The target is a hemerythrin domain-containing protein from an unclassified Hydrogenophaga, and the sequence here may be just one domain of it. The binding site is a largely helical surface that mixes hydrophobic and charged side chains.

Target sequence: MDNIYEALRESHETQRTLCRRLVRTKPEDPRAQEIFKELRIELAAHAAAEERYLYAQILFDDMGLDSSRHALHEHHEIDECVEALEEARNKPEAWPALAKKLSHEVHHHLREEERKFFQLSGKILSDRQKVSLASQYRSDLDRMREVVA

Starting design, a 67-residue minibinder: QKSMEERFEKIFKFLFDDGISDERFVKFLVNVFDRDFVEQFERYLEEKNGGNPEGKNIIELFLRFRR

Modelled complex:
């Protein structure tokens, strides 16, 4: 039976793969822009769907509110890194450091979620919620990928 | 069990956290809650902090995202 954490981890693995490819691809290689486009889309779509179908679902539990705010801080930090890299599209000397910074912030956020946030939310959500939220998250992720592309 | 006002108070308590901008938090609320909830929360803010300089900034952000 699928659950919300399995669904989230699939996007996390996609994000990790794209981050690694981004960092190892030279800025002058046209694949760098295509990889960044894919990563930007996945990051934005994942964040929107995760906010709806994980963060919002635990928001009114005392520990869920605090954890969700911390996770939102990290989404904001990632947003800033994406914006900085967008601004560097025509600045090949600045691009590698900014790509590494984005990758670092993404990896840090995903590790924190998988180690701490998932466990905390697992104590708040019922088993039935974990199953039903998976399909909702997957549907919204697919929709948001189209919206943000 | 929790009343809507208790939910609004929890959200309000964390509106001014130094680690996240008010804009990002408002975007989150607009993204995850339906229009009716957001409109009710906006009215809650106006009643509680409409004359308060800190509350006015948040209300202006909600108006911006709703246009």
């Amino acid at each position: 039976m699928d659950n919300i954490y399995e669904a989230l981890r699939e996007s996390h693995e996609t994000q990790r793969t794209l981050c690694r490819r981004l960092v190892r691809t030279k800025p002058e290689d046209p694949r760098a822009q295509e990889i960044f486009k894919e990563l930007r889309i996945e990051l934005a779509a994942h964040a929107a769907a995760e906010e709806r179908y994980l963060y919002a679902q635990i928001l009114f539990d005392d520990m869920g509110l605090d954890s969700s705010r911390h996770a939102l801080h990290e989404h904001h930090e990632i947003d800033e890194c994406v914006e900085a890299l967008e601004e560097a599209r025509n600045k090949p000397e600045a691009w590698p450091a900014l790509a590494k910074k984005l990758s670092h912030e993404v990896h840090h956020h995903l590790r924190e979620e998988e180690r701490k946030f998932f466990q905390l939310s697992g104590k708040i959500l019922s088993d039935r919620q974990k199953v039903s939220l998976a399909s909702q998250y997957r549907s919204d992720l697919d929709r948001m990928r189209e919206v943000v592309a | 069990q929790k009343s809507m006002e208790e939910r609004f108070e929890k959200i309000f308590k964390f509106l001014f956290d130094d680690g996240i901008s008010d804009e990002r938090f408002v975007k989150f609320l607009v993204n995850v809650f339906d229009r009716d909830f957001v409109e009710q929360f906006e009215r809650y803010l106006e009643e509680k902090n409409g004359g308060n300089p800190e509350g006015k900034n948040i209300i202006e952000l909600f108006l911006r995202f709703r246009r």

The target's helices contribute Glu51, Arg52, Tyr55, Ala56, Leu65, Arg69, Leu72, His73 and His76 to the site, and a loop adds Leu59 and Phe60. All structures and binding outcomes here are computed, not measured. Each design alters the parent sequence, meaning the best binder so far, and is compared with it.

Q: Would Ile20Leu hurt the binder's predicted grip on the target?

A: No, binding is expected to hold steady. In this binder loop, leucine rests against target Leu72 and His73 just as isoleucine does, so the branching of the side chain seems to matter little. The parent sequence stays.

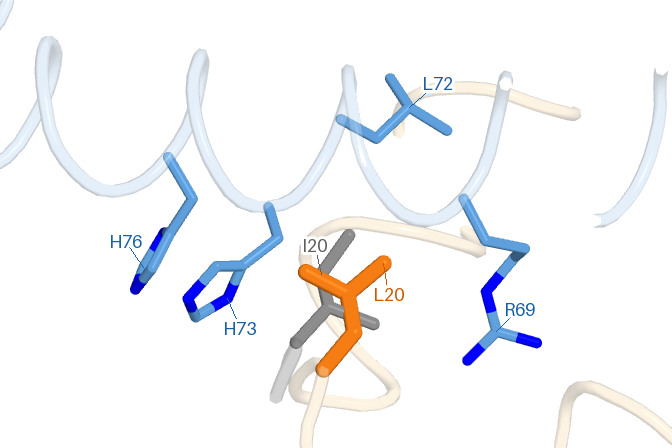
Ile20Leu near target Arg69, Leu72, His73 and His76, with the old side chain gray, the new one orange and target residues blue. Only one of the repeated predictions is pictured each time, with dashes for its possible hydrogen bonds; a bond that most other predictions lack is treated as absent in the text.

Q: Is predicted binding stronger or weaker with Ile20Met?

A: Neither; it is about equal. Methionine keeps the contact with target Leu72 but lets go of His73. Elsewhere, binder Phe28 reaches target Ala56, while binder Asn31 loses a hydrogen bond to target Arg52. Position 20 appears tolerant of similar hydrophobic residues, and isoleucine remains.

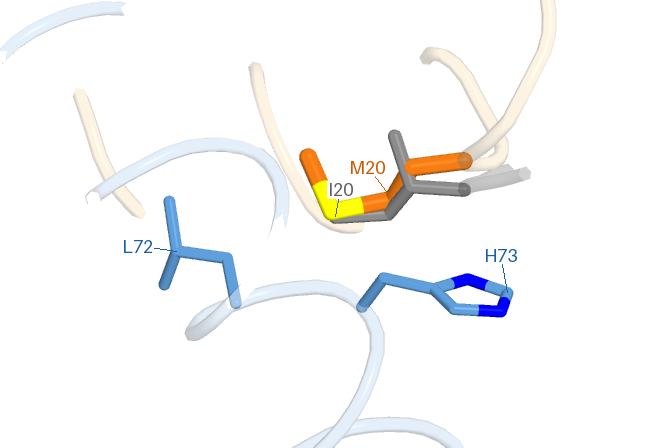
Ile20Met beside target Leu72 and His73.

Q: If you tried Phe28Asp with Val32Trp, what outcome would you anticipate?

A: A steep decline is predicted. In the binder's second helix, Phe28 lies against target Glu51, Tyr55, Leu59 and Leu72, and Val32 against Glu51, Arg52 and Ala56. The altered binder cannot be placed reliably. Aspartate may suit this partly hydrophobic patch poorly, and tryptophan may crowd it, but their effects cannot be separated. Neither is kept.

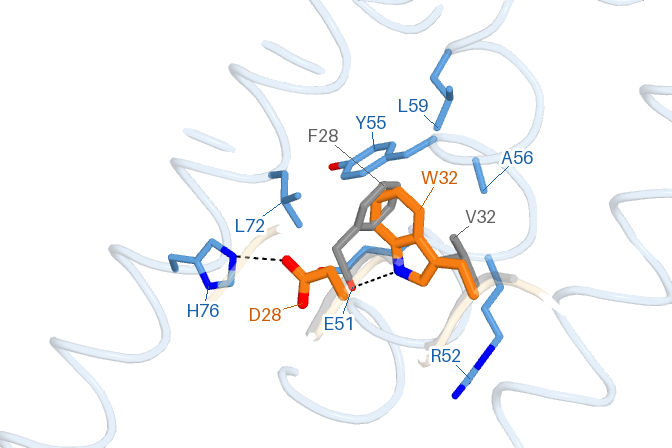
Val32Trp and Phe28Asp with target Glu51, Arg52, Tyr55, Ala56, Leu59, Leu72 and His76.

Q: Would Lys2Leu loosen the modelled hold on the target?

A: No, it is predicted to improve it. Near the binder's N-terminus, lysine only grazes target Phe60, whereas leucine settles against the ring, probably a better match for that nonpolar surface. Binder Asn31 also gains a hydrogen bond to the backbone of target Ala48, while binder Phe14 loses its backbone hydrogen bond to target Arg69. Leu2 joins the parent sequence.

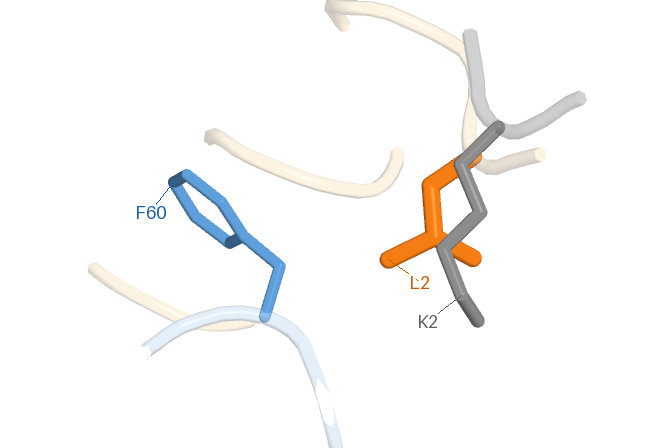
Lys2Leu next to target Phe60.

Q: Which word fits the computed binding of Ser21His, stronger or weaker?

A: Stronger. Serine, in the loop before the binder's second helix, scarcely reaches target His76, and the larger histidine makes proper contact. Binder Phe14 also picks up target Leu59, and binder Phe25 picks up Arg69 and Leu72, although the Ile20 contact with target Leu72 and the new bond to Ala48 disappear. The benefit may therefore extend beyond histidine's own contact. His21 is carried forward.

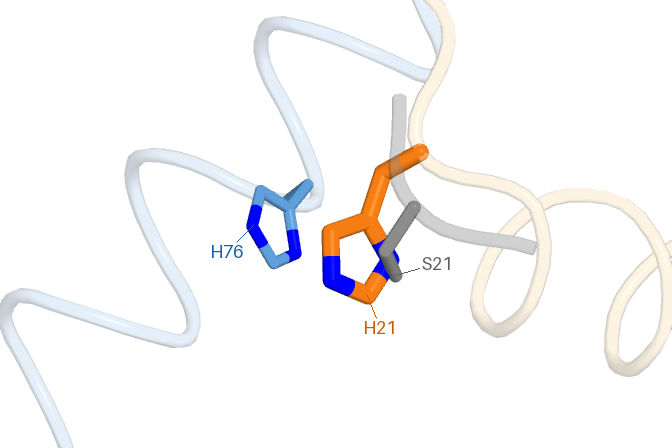
Ser21His next to target His76.

Q: What would you expect from Arg24Ile with Gly51Asp?

A: A decline in predicted binding. Arg24, in the binder's second helix, forms salt bridges with target Glu51 and Asp79 and leans on His76. Isoleucine trades the bridges for contact with Leu72, His73 and His76. Binder loop position 51 has no lasting target contact as either residue. Binder Asp22 engages target Arg69 and His73, but binder Phe14 slips off target Leu59 and Leu72. The loss cannot be assigned to either replacement, and the parent sequence stays.

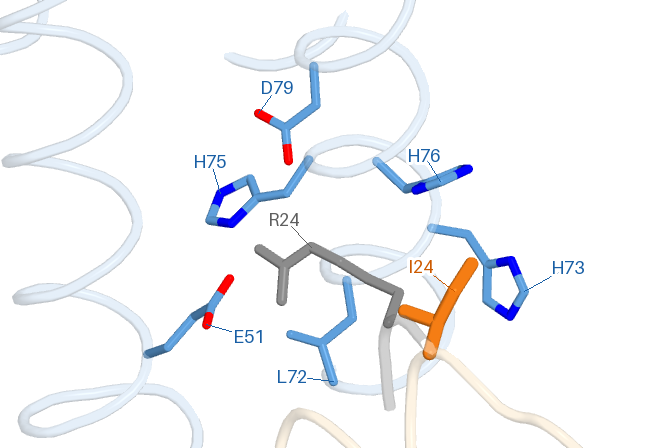
Arg24Ile among target Glu51, Leu72, His73, His75, His76 and Asp79.

Q: Would Arg43Lys harm the predicted grip?

A: No, binding should stay about level in the model. Neither side chain engages the target from this spot in the binder's third helix, and the positive charge is preserved. Arg43 remains.

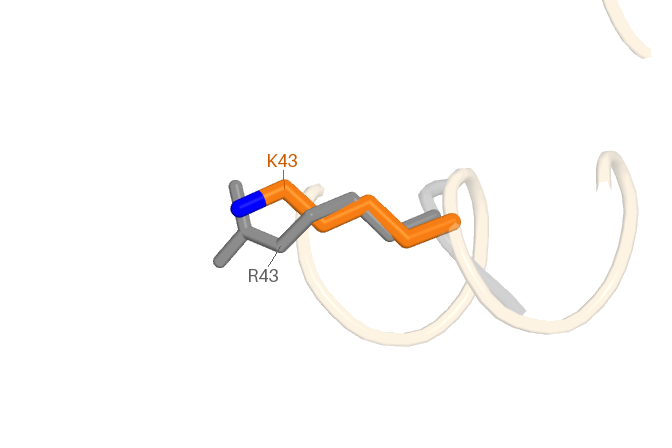
Arg43Lys, with no target residue close enough to draw.

Q: Does Phe14Leu make predicted binding stronger or weaker?

A: Weaker. From the binder's first helix, Phe14 spans target Leu59, Leu65, Arg69 and Leu72. The smaller leucine reaches only Leu65 and Arg69, and binder Phe25 loses target Arg69 too. In this parent sequence, the surface the ring covered seems to go uncompensated, so Phe14 stays.

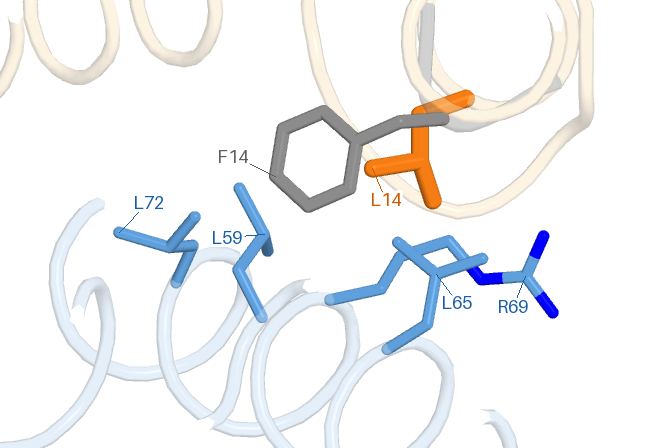
Phe14Leu with target Leu59, Leu65, Arg69 and Leu72.

Q: What outcome would you anticipate for Phe28Ile with Val32Glu?

A: A large drop in predicted binding. Phe28 covers target Glu51, Tyr55, Ala56, Leu59 and Leu72, with Val32 alongside on Glu51, Arg52 and Ala56. After the replacements, no trustworthy arrangement of the complex emerges. Isoleucine may be too small, or glutamate unwelcome near target Glu51, but the pair does not tell us which. Both are discarded.

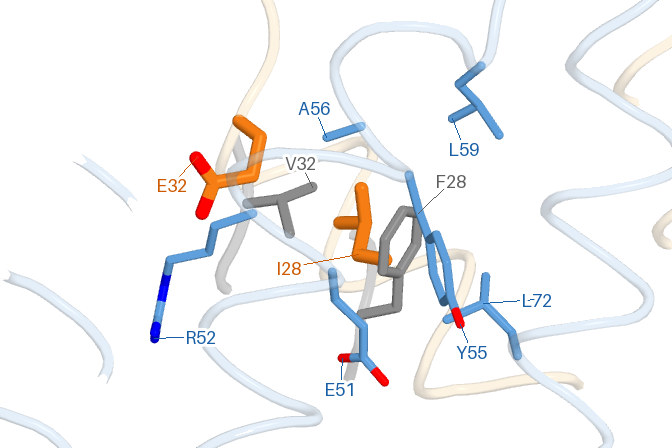
Phe28Ile and Val32Glu with target Glu51, Arg52, Tyr55, Ala56, Leu59 and Leu72.

Q: Would Gly19Ala with His21Thr hurt the binder's modelled hold?

A: Yes, the pair is predicted to weaken it. Ala19 makes a backbone hydrogen bond to target His73 that the parent's glycine lacks, and Thr21 still touches target His76, but binder Phe25 loses target Arg69. The loop may prefer glycine's flexibility or histidine's broad ring; the contacts do not settle it. The parent sequence is unchanged.

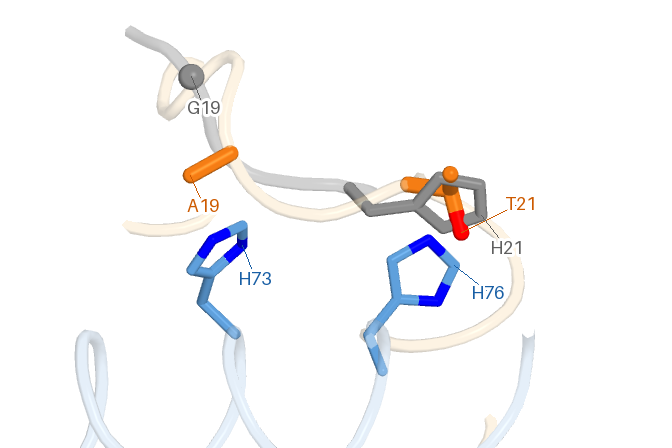
His21Thr and Gly19Ala near target His73 and His76.

Q: Stronger or weaker: how is Glu23Tyr predicted to bind?

A: Weaker. Neither glutamate nor tyrosine holds a target contact from this position in the binder's second helix, so the interface offers no explanation. Glu23 stays.

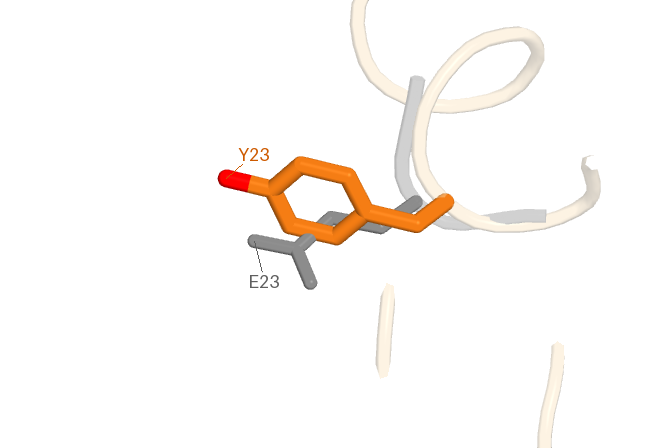
Glu23Tyr, with no target residue near enough to show.

Q: If you combined Leu2Ile and Lys10Glu, what would you expect?

A: A sharp fall in computed binding. Leu2 sits against target Phe60, whereas isoleucine only brushes Phe60 and Asp62. Lys10, in the binder's first helix, lies along target Phe60 and Leu65 and forms a salt bridge with Asp62; glutamate merely skims Leu65. Binder Phe14 also leaves target Leu59 and Leu72, though some contacts form elsewhere. Repulsion from Asp62 and poorer coverage of Phe60 could both contribute. Neither replacement is kept.

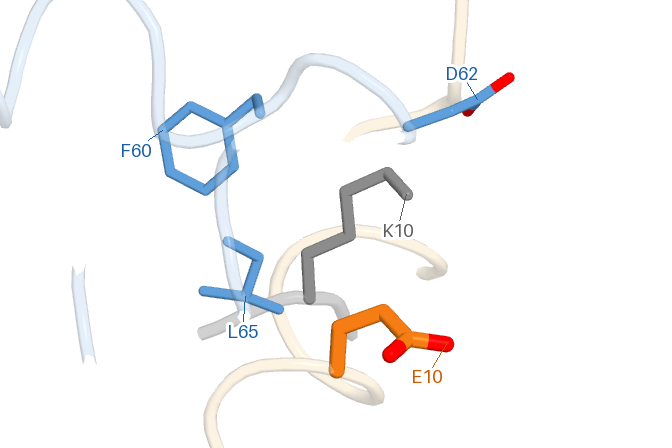
Lys10Glu with target Phe60, Asp62 and Leu65.

Q: Would Lys10Glu with Phe37Pro damage the predicted grip?

A: Yes, it is expected to weaken binding greatly. The parent has Lys10 on target Phe60, Asp62 and Leu65 and Phe37 just grazing Phe60, while the new design has no dependable placement. Charge reversal is again a suspect, but proline could also disrupt the binder's third helix. The parent sequence stands.

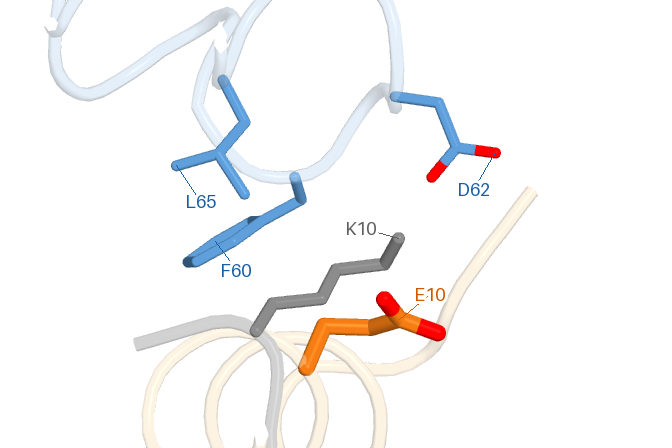
Lys10Glu near target Phe60, Asp62 and Leu65.

Q: Is predicted binding stronger or weaker with Phe14Leu and Arg24Ile together?

A: Stronger, and the binder shifts on the target. Leu14 keeps only target Leu65 from the ring's wider footprint, while Ile24 exchanges arginine's salt bridges for contact with target Leu72, His73 and His76. Binder Phe25 moves off target Leu72 onto Leu59 and Leu65, and binder Asp22 forms a salt bridge with target Arg69. Binder Lys10 loses its bridge to target Asp62, and binder Phe33 leaves target Phe60.

Each replacement appeared earlier in a design predicted to be weaker. Together they seem to allow a different fit, with Phe25 covering surface that Phe14 vacates. Both enter the parent sequence.

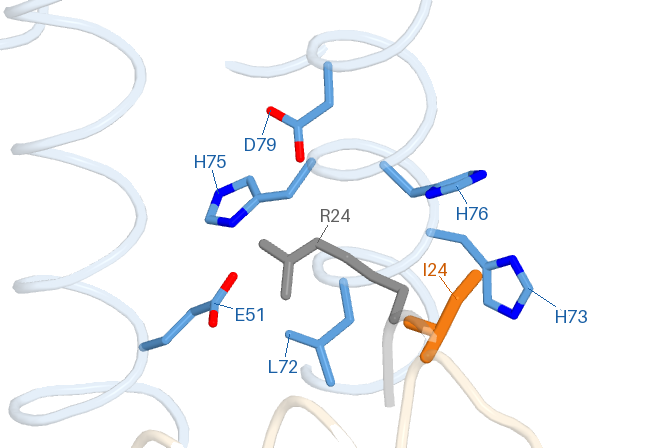
Arg24Ile with target Glu51, Leu72, His73, His75, His76 and Asp79.

Q: What outcome would you anticipate for Arg7Lys?

A: Essentially no change in predicted binding. Arginine, in the binder's first helix, lies against target Phe60, and lysine only just reaches it. Other binder residues around that ring may make the difference unimportant. Arg7 is retained.

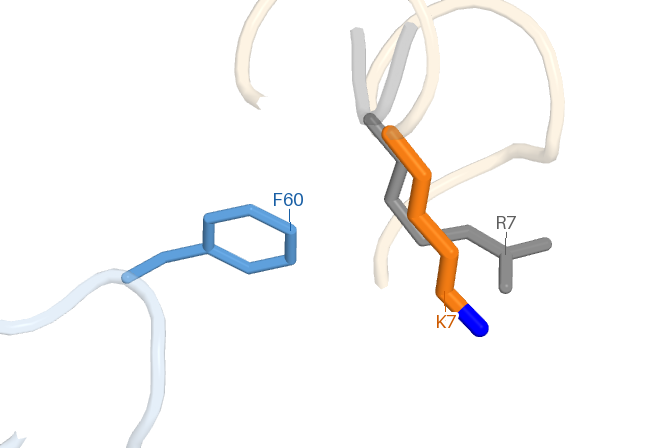
Arg7Lys beside target Phe60.

Q: Would Arg7Ser with Phe25Leu hurt the computed hold?

A: Yes, predicted binding weakens severely. Ser7 still meets target Phe60, but Leu25 gives up the ring's contacts with target Leu59, Leu65 and Arg69 and only skims Leu72. Despite some gains elsewhere, binder Leu2 and Lys10 come off target Phe60, and binder Ile20 off target Arg69. Losing Phe25 is a plausible cause, though it is not tested alone. The parent sequence stays.

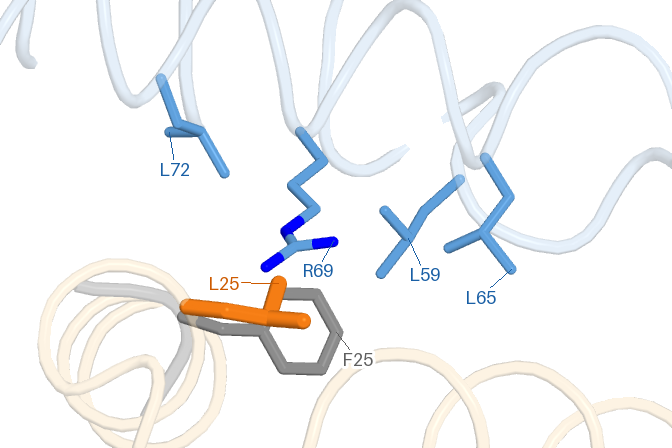
Phe25Leu with target Leu59, Leu65, Arg69 and Leu72.

Q: Which describes the predicted binding of Phe16Ser with Glu23Tyr, stronger or weaker?

A: Much weaker. Position 16, in the binder's first helix, stays clear of the target either way. Unlike glutamate, Tyr23 now touches and hydrogen-bonds to target His76. Salt bridges form with target Asp62 and Arg69, but binder Lys10, Ile20 and Asn31 lose contacts with target Phe60, Arg69 and Arg52, respectively. Phe16 may support the binder's fold, although Glu23Tyr was also unfavorable alone in an earlier parent. Neither is adopted.

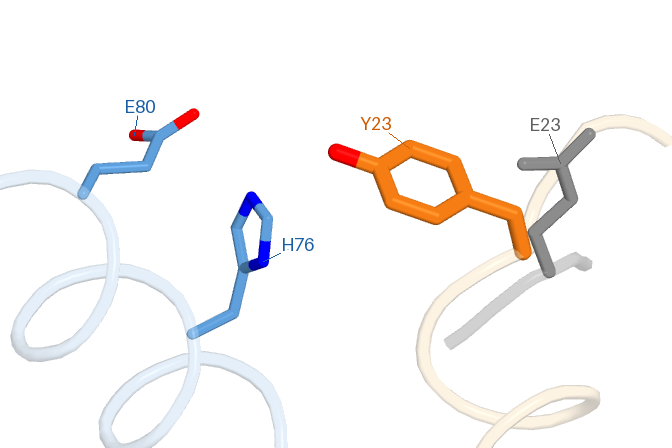
Glu23Tyr near target His76 and Glu80.

Q: If you tried Asp17Val, what would you expect?

A: A large decline in predicted binding. Asp17, in the binder's first helix, forms a salt bridge with target Arg69 in the starting design, but has no persistent target contact in the current parent, and neither does valine. The contacts leave this result unexplained. Asp17 stays.

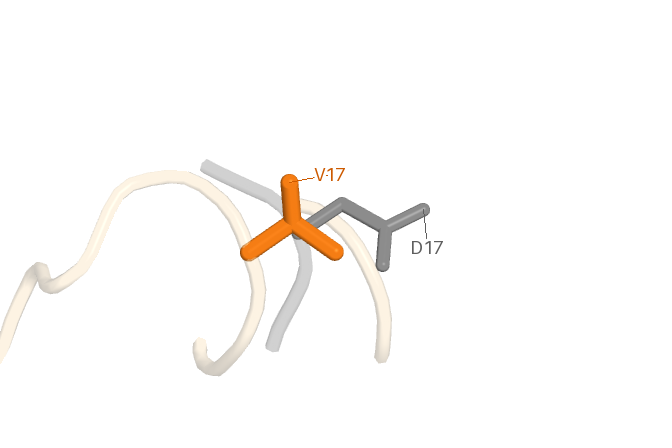
Asp17Val, with the old binder laid onto the new pose and no target residue close enough to draw.

The best design overall carries Lys2Leu, Phe14Leu, Ser21His and Arg24Ile. It is predicted to bind far better than the starting design, with a confidently modelled interface.

Final sequence: QLSMEERFEKIFKLLFDDGIHDEIFVKFLVNVFDRDFVEQFERYLEEKNGGNPEGKNIIELFLRFRR

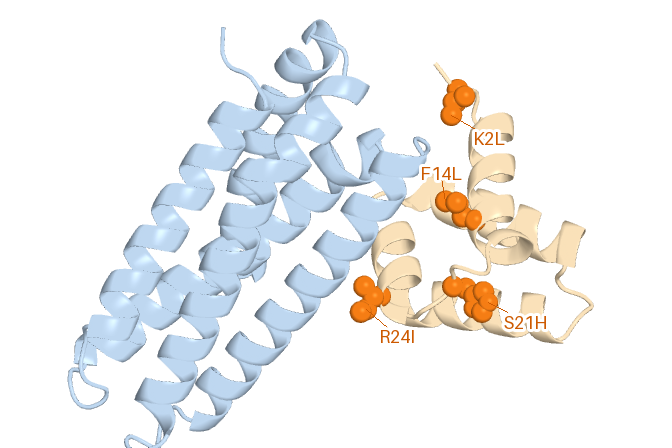
The whole final complex, with the target pale blue, the binder pale orange and side chains that differ from the start as orange spheres.

For this target, the predictions favor broad, mostly hydrophobic coverage. Binder Phe28 and Val32 cover the patch around target Glu51, Tyr55 and Ala56, while the ring of Phe25 spans target Leu59, Leu65 and Arg69. Target Phe60 is best met by leucine at binder position 2, together with Arg7, Lys10 and Ile11. Leu14 and Ile24 are favored as a pair, on target Leu65 and on Leu72, His73 and His76, respectively. Histidine is preferred to serine at binder position 21, although its His76 contact does not persist in the final model. Polar support comes from binder Asp22 with target Arg69 and binder Asn31 with target Arg52.

The predictions tolerate conservative replacements at binder positions 7, 20 and 43. They disfavor designs that remove the ring at 25 or 28, alter Val32, reverse the charge at 10 or put proline at 37, though each of these is tested only in combination. They also argue against Asp17Val and Glu23Tyr, so a binder residue without target contacts should not be assumed free to change.